# Reading a minibinder's interface with a hydrogenase maturation protease

The starting design is a 71-residue helical minibinder, modelled against a hydrogenase maturation protease from Fundidesulfovibrio. All structures and outcomes here are computed, so even plausible effects on binding remain unmeasured.

Target: MDWSRMFKAPVVVFGCGNTLFGDDGLAPRAVAELAAEHEGRERDVAFVDAGTSVRSLLADLLLLGQAPGRLVVVDVVRDSGLEPGALSELRLGPPEPDLPERAMSLHQAPTPFLLRAMRDRLRCEVRVLSVQAARIPELMEEGLSPQALAALPALKEAIVSLCRTPSERSTQ

Starting design: MKIKISKKEYDLLQDGLEDPPPNDVLKSKDPEELGKFLGEGAEFLKKEGMSSKRIKELLSDFKKLWKKKNK

Predicted structure:
Amino acid sequence: MDWSRMFKAPVVVFGCGNTLFGDDGLAPRAVAELAAEHEGRERDVAFVDAGTSVRSLLADLLLLGQAPGRLVVVDVVRDSGLEPGALSELRLGPPEPDLPERAMSLHQAPTPFLLRAMRDRLRCEVRVLSVQAARIPELMEEGLSPQALAALPALKEAIVSLCRTPSERSTQ
Amino acid sequence: MKIKISKKEYDLLQDGLEDPPPNDVLKSKDPEELGKFLGEGAEFLKKEGMSSKRIKELLSDFKKLWKKKNK
């Protein structure tokens, strides 16, 4: 991973999930398409296919003490209660601790703890966008469902919208 | 190809890597690099209580999958 590239952009987008397991590949697919579409055009946003490495990437950033001004995390969920393809923005909880303080290092911490640490320790604006999957198989089976494919344009538009939203520090 | 890797097992192996390749072990550049990362993952899986037999099967399946996706 070229860390200097990841920190050249004030906004970084992580597409999270595994393309080998059905709709769990929706976010990586959306981010990969956006990366290709914005190649050489937008220096303000870096689109990163984080795939299955998001926890390791966050731990490394925290150990280095470096973060973009805004981190947009795109995740695929199966149990939101919404229709397949539905989008929602998830709130990180308050900075109150959970059990990770018993972990002896950041690589033992769960992803929600790492995201809160990015926000609270590194003053990174963290936004989490989730998309409801139609199907995530238990065993390996590649390919997006028709519902996930249909949701792809709206997901990409929502990601771009989050990247261009003004910082909340400028309210009032 | 009959690959029996569950998503949970896949994710757990990836969580065990200290310095993963780009964003997935399957994107390793050659068999030697793949072997290094699979070795790291295997040590983590052992610490998490996975049997040596299941670990061996899992690593074999990852290598088969890597070969298919890289030629």
């Amino acid at each position: 991973m070229d860390w200097s590239r990841m920190f050249k952009a004030p906004v970084v987008v992580f597409g999270c999930g595994n393309t080998l397991f059905g709709d769990d590949g929706l976010a990586p697919r959306a981010v990969a398409e956006l990366a290709a579409e914005h190649e050489g055009r937008e220096r303000d946003v870096a689109f990163v296919d984080a795939g299955t490495s998001v926890r390791s990437l966050l731990a490394d950033l925290l150990l280095l003490g470096q973060a973009p001004g805004r981190l947009v995390v795109v995740d695929v969920v199966r149990d939101s209660g919404l229709e397949p393809g539905a989008l929602s923005e998830l709130r990180l909880g308050p900075p109150e601790p959970d059990l990770p303080e018993r972990a002896m290092s950041l690589h033992q911490a769960p992803t929600p703890f790492l995201l809160r640490a990015m926000r609270d320790r590194l003053r990174c604006e963290v936004r989490v966008l989730s998309v409801q999957a139609a199907r995530i198989p238990e065993l390996m089976e590649e390919g997006l469902s028709p519902q996930a494919l249909a949701a792809l344009p709206a997901l990409k538009e929502a990601i771009v919208s989050l990247c261009r939203t003004p910082s909340e520090r400028s309210t009032q | 190809m009959k690959i029996k890797i569950s998503k949970k097992e896949y994710d757990l192996l990836q969580d065990g890597l200290e310095d993963p390749p780009p964003n997935d072990v399957l994107k390793s550049k050659d068999p030697e690099e793949l072997g290094k990362f699979l070795g790291e993952g295997a040590e983590f899986l052992k610490k998490e209580g996975m049997s040596s037999k299941r670990i061996k099967e899992l690593l074999s399946d990852f290598k088969k999958l890597w070969k298919k996706k890289n030629k």

The binder's first helix lies across the target's loops. Lys7 rests against target Phe21, Asp24 and Ile136, with a salt bridge to Asp24 and a backbone hydrogen bond to Glu138. Tyr10 covers target Asn18, Leu20 and Phe21, while Gln14 hydrogen-bonds to target Thr52.

Elsewhere, binder Ile3 and Leu65 lean on target Met140, and binder Pro20 on target Ser56. Binder Asp15, Lys27 and Lys69 form salt bridges with target Arg55, Asp49 and Glu142, respectively. Each mutant is made from, and compared with, the best design so far.

## Mutant 1: Y10L+D11Q

What is the expected binding outcome of Y10L+D11Q?

Prediction: Probably diminished binding. Tyr10 sits on target Asn18, Leu20 and Phe21, while Asp11 only grazes target Thr52. The mutant has no reliable placement. Losing the aromatic ring may be responsible, but the two replacements cannot be separated. Neither is kept.

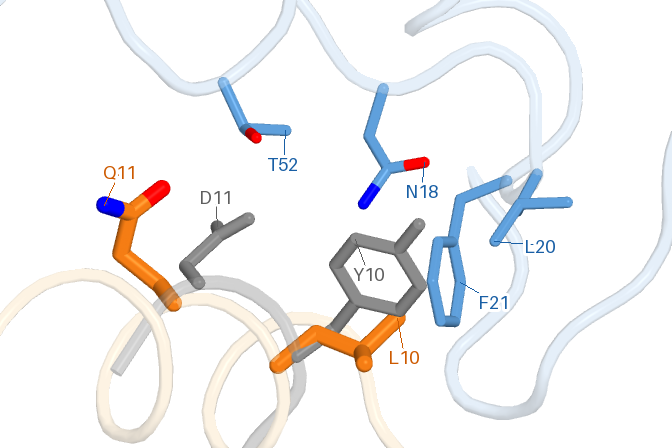
Y10L+D11Q near target Asn18, Leu20, Phe21 and Thr52, with old side chains gray, new ones orange and target residues blue. Dashes in these pictures mark polar contacts in a single prediction; some don't hold up in repeat predictions, and the text doesn't count them.

## Mutant 2: S6F

Does S6F improve on the best design so far?

Prediction: No, it is a large step backward. Ser6, just before the first helix, brushes target Phe21, Glu138 and Leu139. With phenylalanine there, no dependable binding arrangement emerges, so contacts cannot explain the loss. Serine stays.

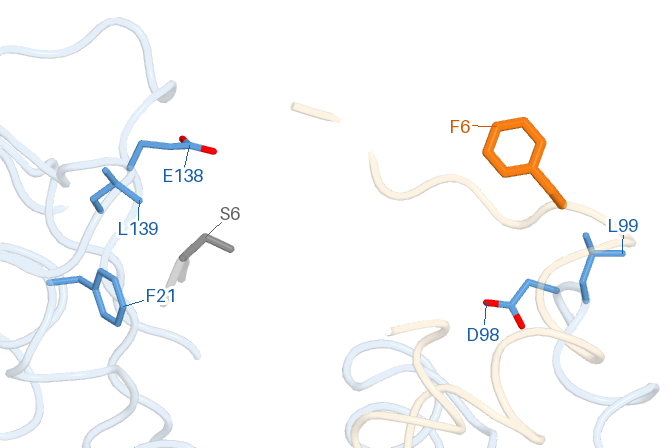
S6F laid onto the earlier design's pose, near target Phe21, Asp98, Leu99, Glu138 and Leu139.

## Mutant 3: I5S

Could you say whether I5S favors binding?

Prediction: No, it is strongly unfavorable. Ile5, in the opening loop, lightly touches target Phe21, Leu139 and Met140, and the serine mutant cannot be placed with confidence. A small polar group may suit these oily neighbors poorly. Isoleucine stays.

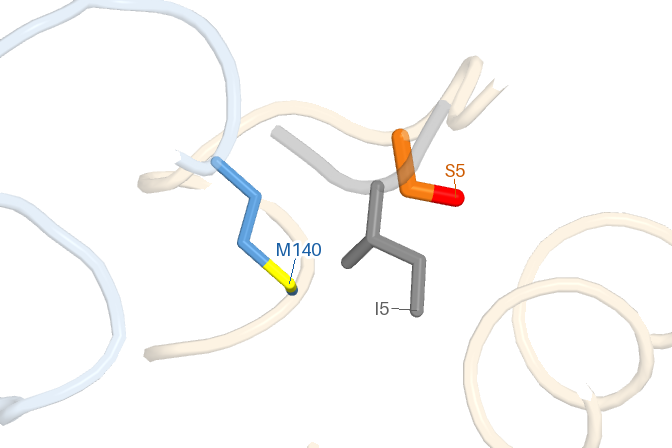
I5S beside target Met140.

## Mutant 4: E18D

Is E18D likely to reinforce the interaction?

Prediction: No, it is likely left as is. The replacement shortens an acidic side chain in the loop after the first helix. Neither version holds a lasting target contact, and Glu18 stays.

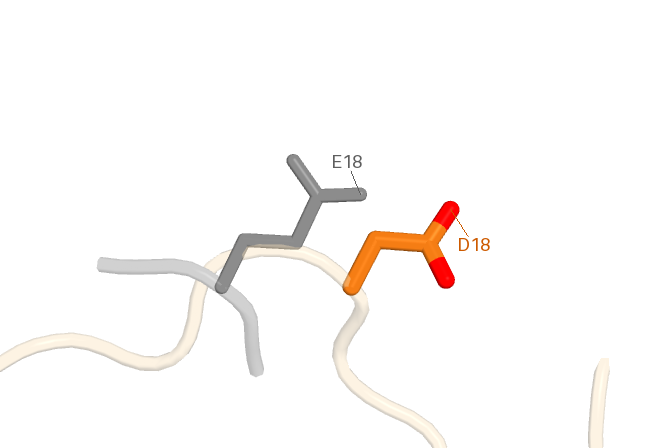
E18D, with no target residue close enough to draw.

## Mutant 5: I5G

Quick check on I5G: gain, loss or wash?

Prediction: A large loss. Glycine removes the side chain that skims target Phe21, Leu139 and Met140, leaving the binder's placement uncertain. Together with I5S, this suggests that hydrophobic bulk matters here, perhaps by steadying the binder's own loop. Ile5 stays.

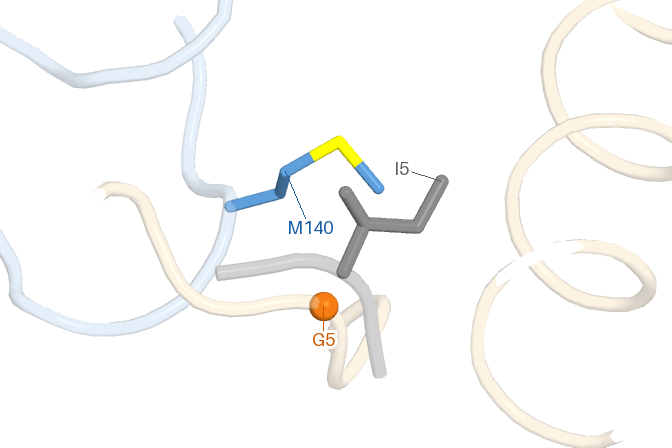
I5G next to target Met140.

## Mutant 6: Y10W

How is Y10W expected to affect binding?

Prediction: Probably improved binding. Trp10 keeps tyrosine's contacts with target Leu20 and Phe21 and exchanges Asn18 for Met140. Its broader ring plausibly covers this hydrophobic patch better. Binder Asn23 also gains hydrogen bonds to target Asn18 and Thr52, while binder Pro20 leaves target Ser56. Y10W is carried forward.

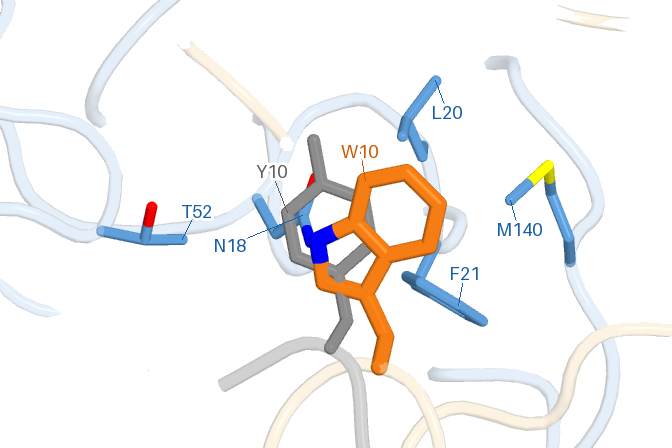
Y10W among target Asn18, Leu20, Phe21, Thr52 and Met140.

## Mutant 7: K8Q+N23D

Is K8Q+N23D an improvement over the best design so far?

Prediction: No, a step backward. Position 8, in the first helix, has no stable target contact either way. In the second helix, Asp23 hydrogen-bonds to target Thr52, including its backbone, but loses Asn23's bond to target Asn18. Binder Leu65 gains contact with target Leu20.

Aspartate lacks asparagine's donor group, which may explain the loss, though K8Q could contribute. Both replacements are dropped.

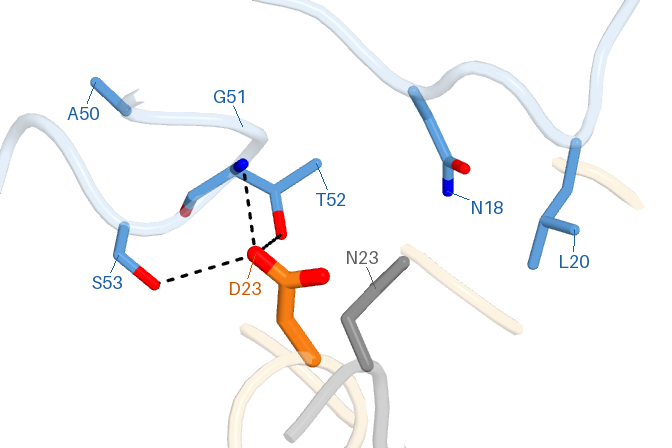
N23D near target Asn18, Leu20, Ala50, Gly51, Thr52 and Ser53.

## Mutant 8: E18D

With Trp10 present, is E18D a favorable change?

Prediction: Neutral. Again, neither acid engages the target consistently, so the shorter side chain seems to have little to lose. Glu18 stays.

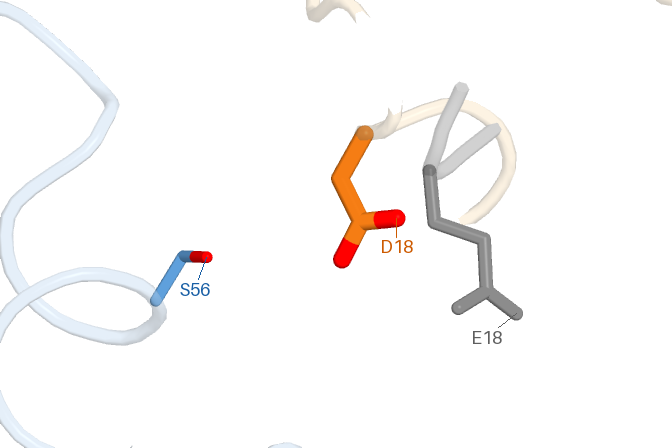
E18D near target Ser56.

## Mutant 9: S6F

Is S6F likely to reinforce binding in the Trp10 design?

Prediction: Yes, likely reinforced. Where serine only brushes the surface, Phe6 lies against target Glu138 and Leu139. Binder Glu18 also gains a salt bridge to target Arg55.

The same replacement fares far worse in mutant 2, and the only sequence difference is Y10W. Perhaps tryptophan seats the binder so that the added ring can pack usefully. S6F is carried forward.

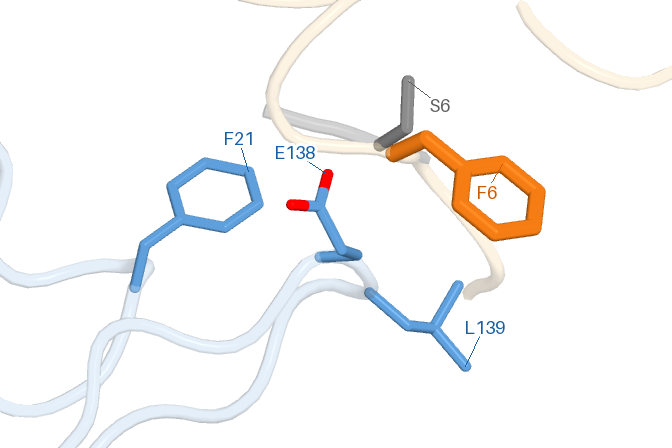
S6F beside target Phe21, Glu138 and Leu139.

## Mutant 10: E18D

With Phe6 added, is E18D a gain, a loss or a wash?

Prediction: A wash. Glu18 now pairs with target Arg55, whereas the shorter Asp18 makes no persistent contact. Losing that salt bridge costs nothing evident, suggesting it contributes little. Glu18 stays.

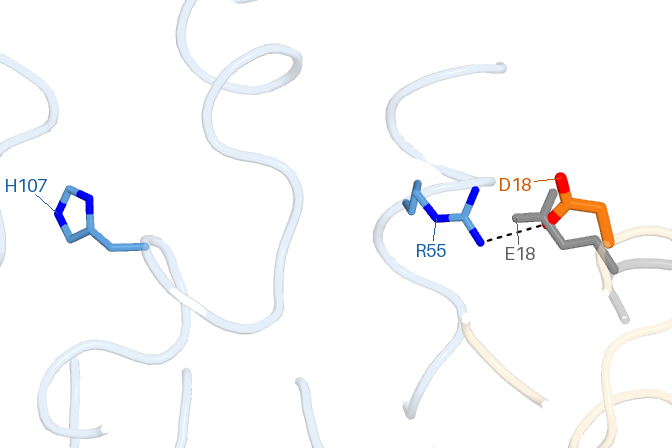
E18D near target Arg55 and His107.

## Mutant 11: K7T+L26Q

What binding outcome is expected from K7T+L26Q?

Prediction: Probably greatly diminished binding. Lys7 lies along target Phe21, Asp24 and Ile136 and makes a backbone hydrogen bond to target Glu138. Leu26, in the second helix, just grazes target Leu20. The mutant has no trustworthy placement.

Threonine lacks lysine's reach and charge, but the polar Gln26 could also disturb the binder's fold. Neither replacement is kept.

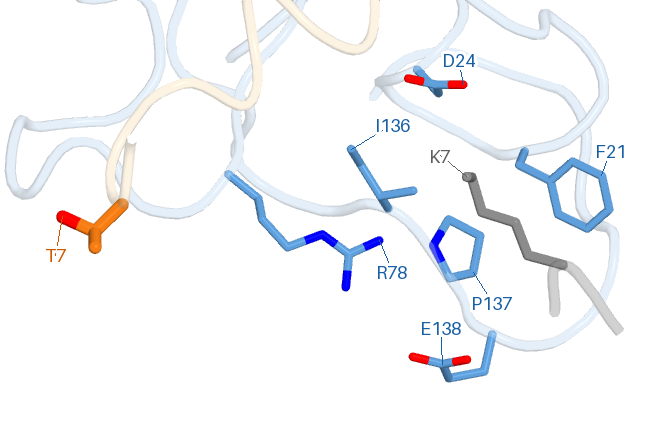
K7T laid onto the earlier design's pose, near target Phe21, Asp24, Arg78, Ile136, Pro137 and Glu138.

## Mutant 12: F6L

Does F6L do better than the best design so far?

Prediction: No, it is on par. Leu6 keeps phenylalanine's contact with target Leu139 but not Glu138. Binder Asp15 gains a backbone hydrogen bond with target Arg55, while binder Glu18 loses its salt bridge there. A sizable hydrophobic side chain seems sufficient, with or without a ring. Phe6 stays.

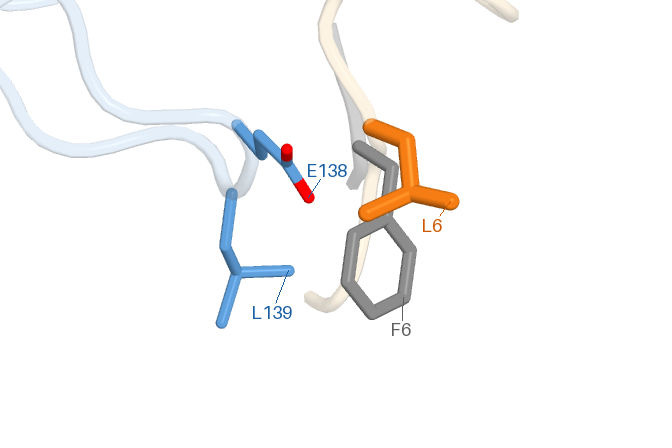
F6L beside target Glu138 and Leu139.

## Mutant 13: Q14V+P21T

Would you call Q14V+P21T favorable for binding?

Prediction: Yes, favorable. In the first helix, Val14 gives up glutamine's hydrogen bonds to target Thr52 but still rests against it. In the following loop, Thr21 lightly touches target Thr52 and Ser53, where proline has no regular contact. Binder Asp15 gains a backbone hydrogen bond with target Arg55.

Valine may suit threonine's methyl group, or removing proline may relax the loop, but neither replacement is tested alone. Both are carried forward.

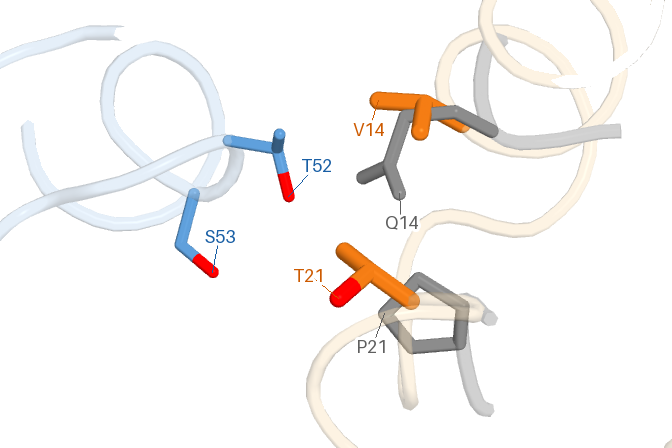
Q14V+P21T near target Thr52 and Ser53.

## Mutant 14: E18L

Is the interaction likely to be strengthened by E18L?

Prediction: No, likely left as is. Glu18 now leans on target His107, while Leu18 finds no steady partner. Binder Asp15 also loses its backbone hydrogen bond with target Arg55. Both contacts appear dispensable. Glu18 stays.

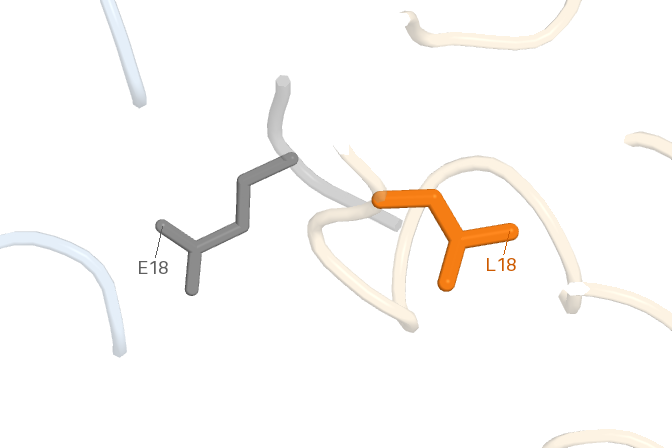
E18L, with the old binder laid onto the new pose and no target residue close enough to draw.

## Mutant 15: K4M

Quick check on K4M: gain, loss or wash?

Prediction: A wash. In the opening loop, Lys4 skims target Leu139, and Met4 settles against it more fully. The hydrophobic pairing is sensible, yet the extra contact brings no clear benefit. Lys4 stays.

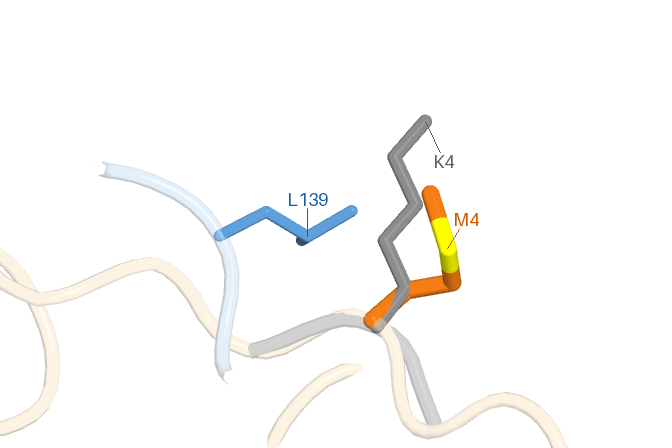
K4M beside target Leu139.

## Mutant 16: F6N

What is the expected binding outcome of F6N?

Prediction: Probably diminished binding. Phe6 presses against target Glu138 and Leu139, whereas Asn6 only brushes them and Phe21. Binder Ile5 loses its packing and backbone hydrogen bond with target Met140, although binder Ile3 gains contact there. With Trp10 present, small polar residues at position 6 seem to hold this loop less well than hydrophobic ones. Phe6 stays.

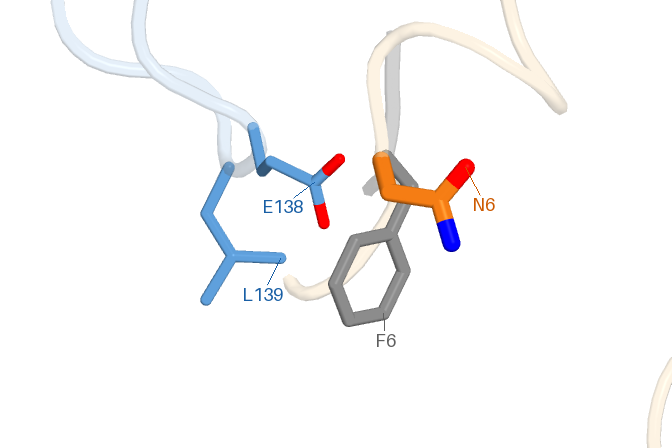
F6N near target Glu138 and Leu139.

## What this target wants from a binder

The best design overall is mutant 13, carrying S6F+Y10W+Q14V+P21T. It is predicted to bind far better than the start, with a confidently modelled interface.

Final design: MKIKIFKKEWDLLVDGLEDPTPNDVLKSKDPEELGKFLGEGAEFLKKEGMSSKRIKELLSDFKKLWKKKNK

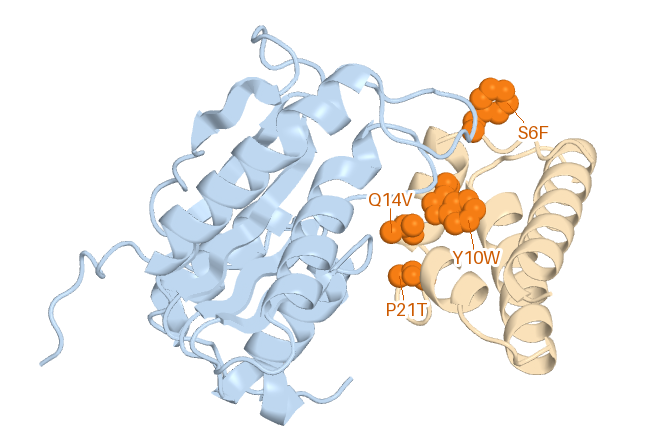
The final complex, with the target pale blue, the binder pale orange and side chains that differ from the start as orange spheres.

The predictions favor hydrophobic coverage of the target's loops. Binder position 10 does best with tryptophan, spanning target Leu20, Phe21 and Met140. With that in place, position 6 favors phenylalanine or leucine against target Leu139. Binder Ile5 and Leu65 also pack against Met140, and backbone hydrogen bonds join binder Ile5 and Lys7 to target Met140 and Glu138.

Around target Thr52, the predictions favor binder Val14 and Thr21 as a pair, with Asn23 hydrogen-bonding to target Asn18 and Thr52. Binder Lys69 keeps its salt bridge to target Glu142, though its value is untested. Binder positions 4 and 18 tolerate the replacements tried without benefiting from them.

The predictions argue against serine or glycine at binder position 5, asparagine at 6, and Phe6 alongside Tyr10. They also disfavor Y10L+D11Q, K8Q+N23D and K7T+L26Q. Although those pairs leave individual effects unresolved, the cautious choice is to keep a large aromatic at 10, a neutral amide at 23 and the long lysine at 7.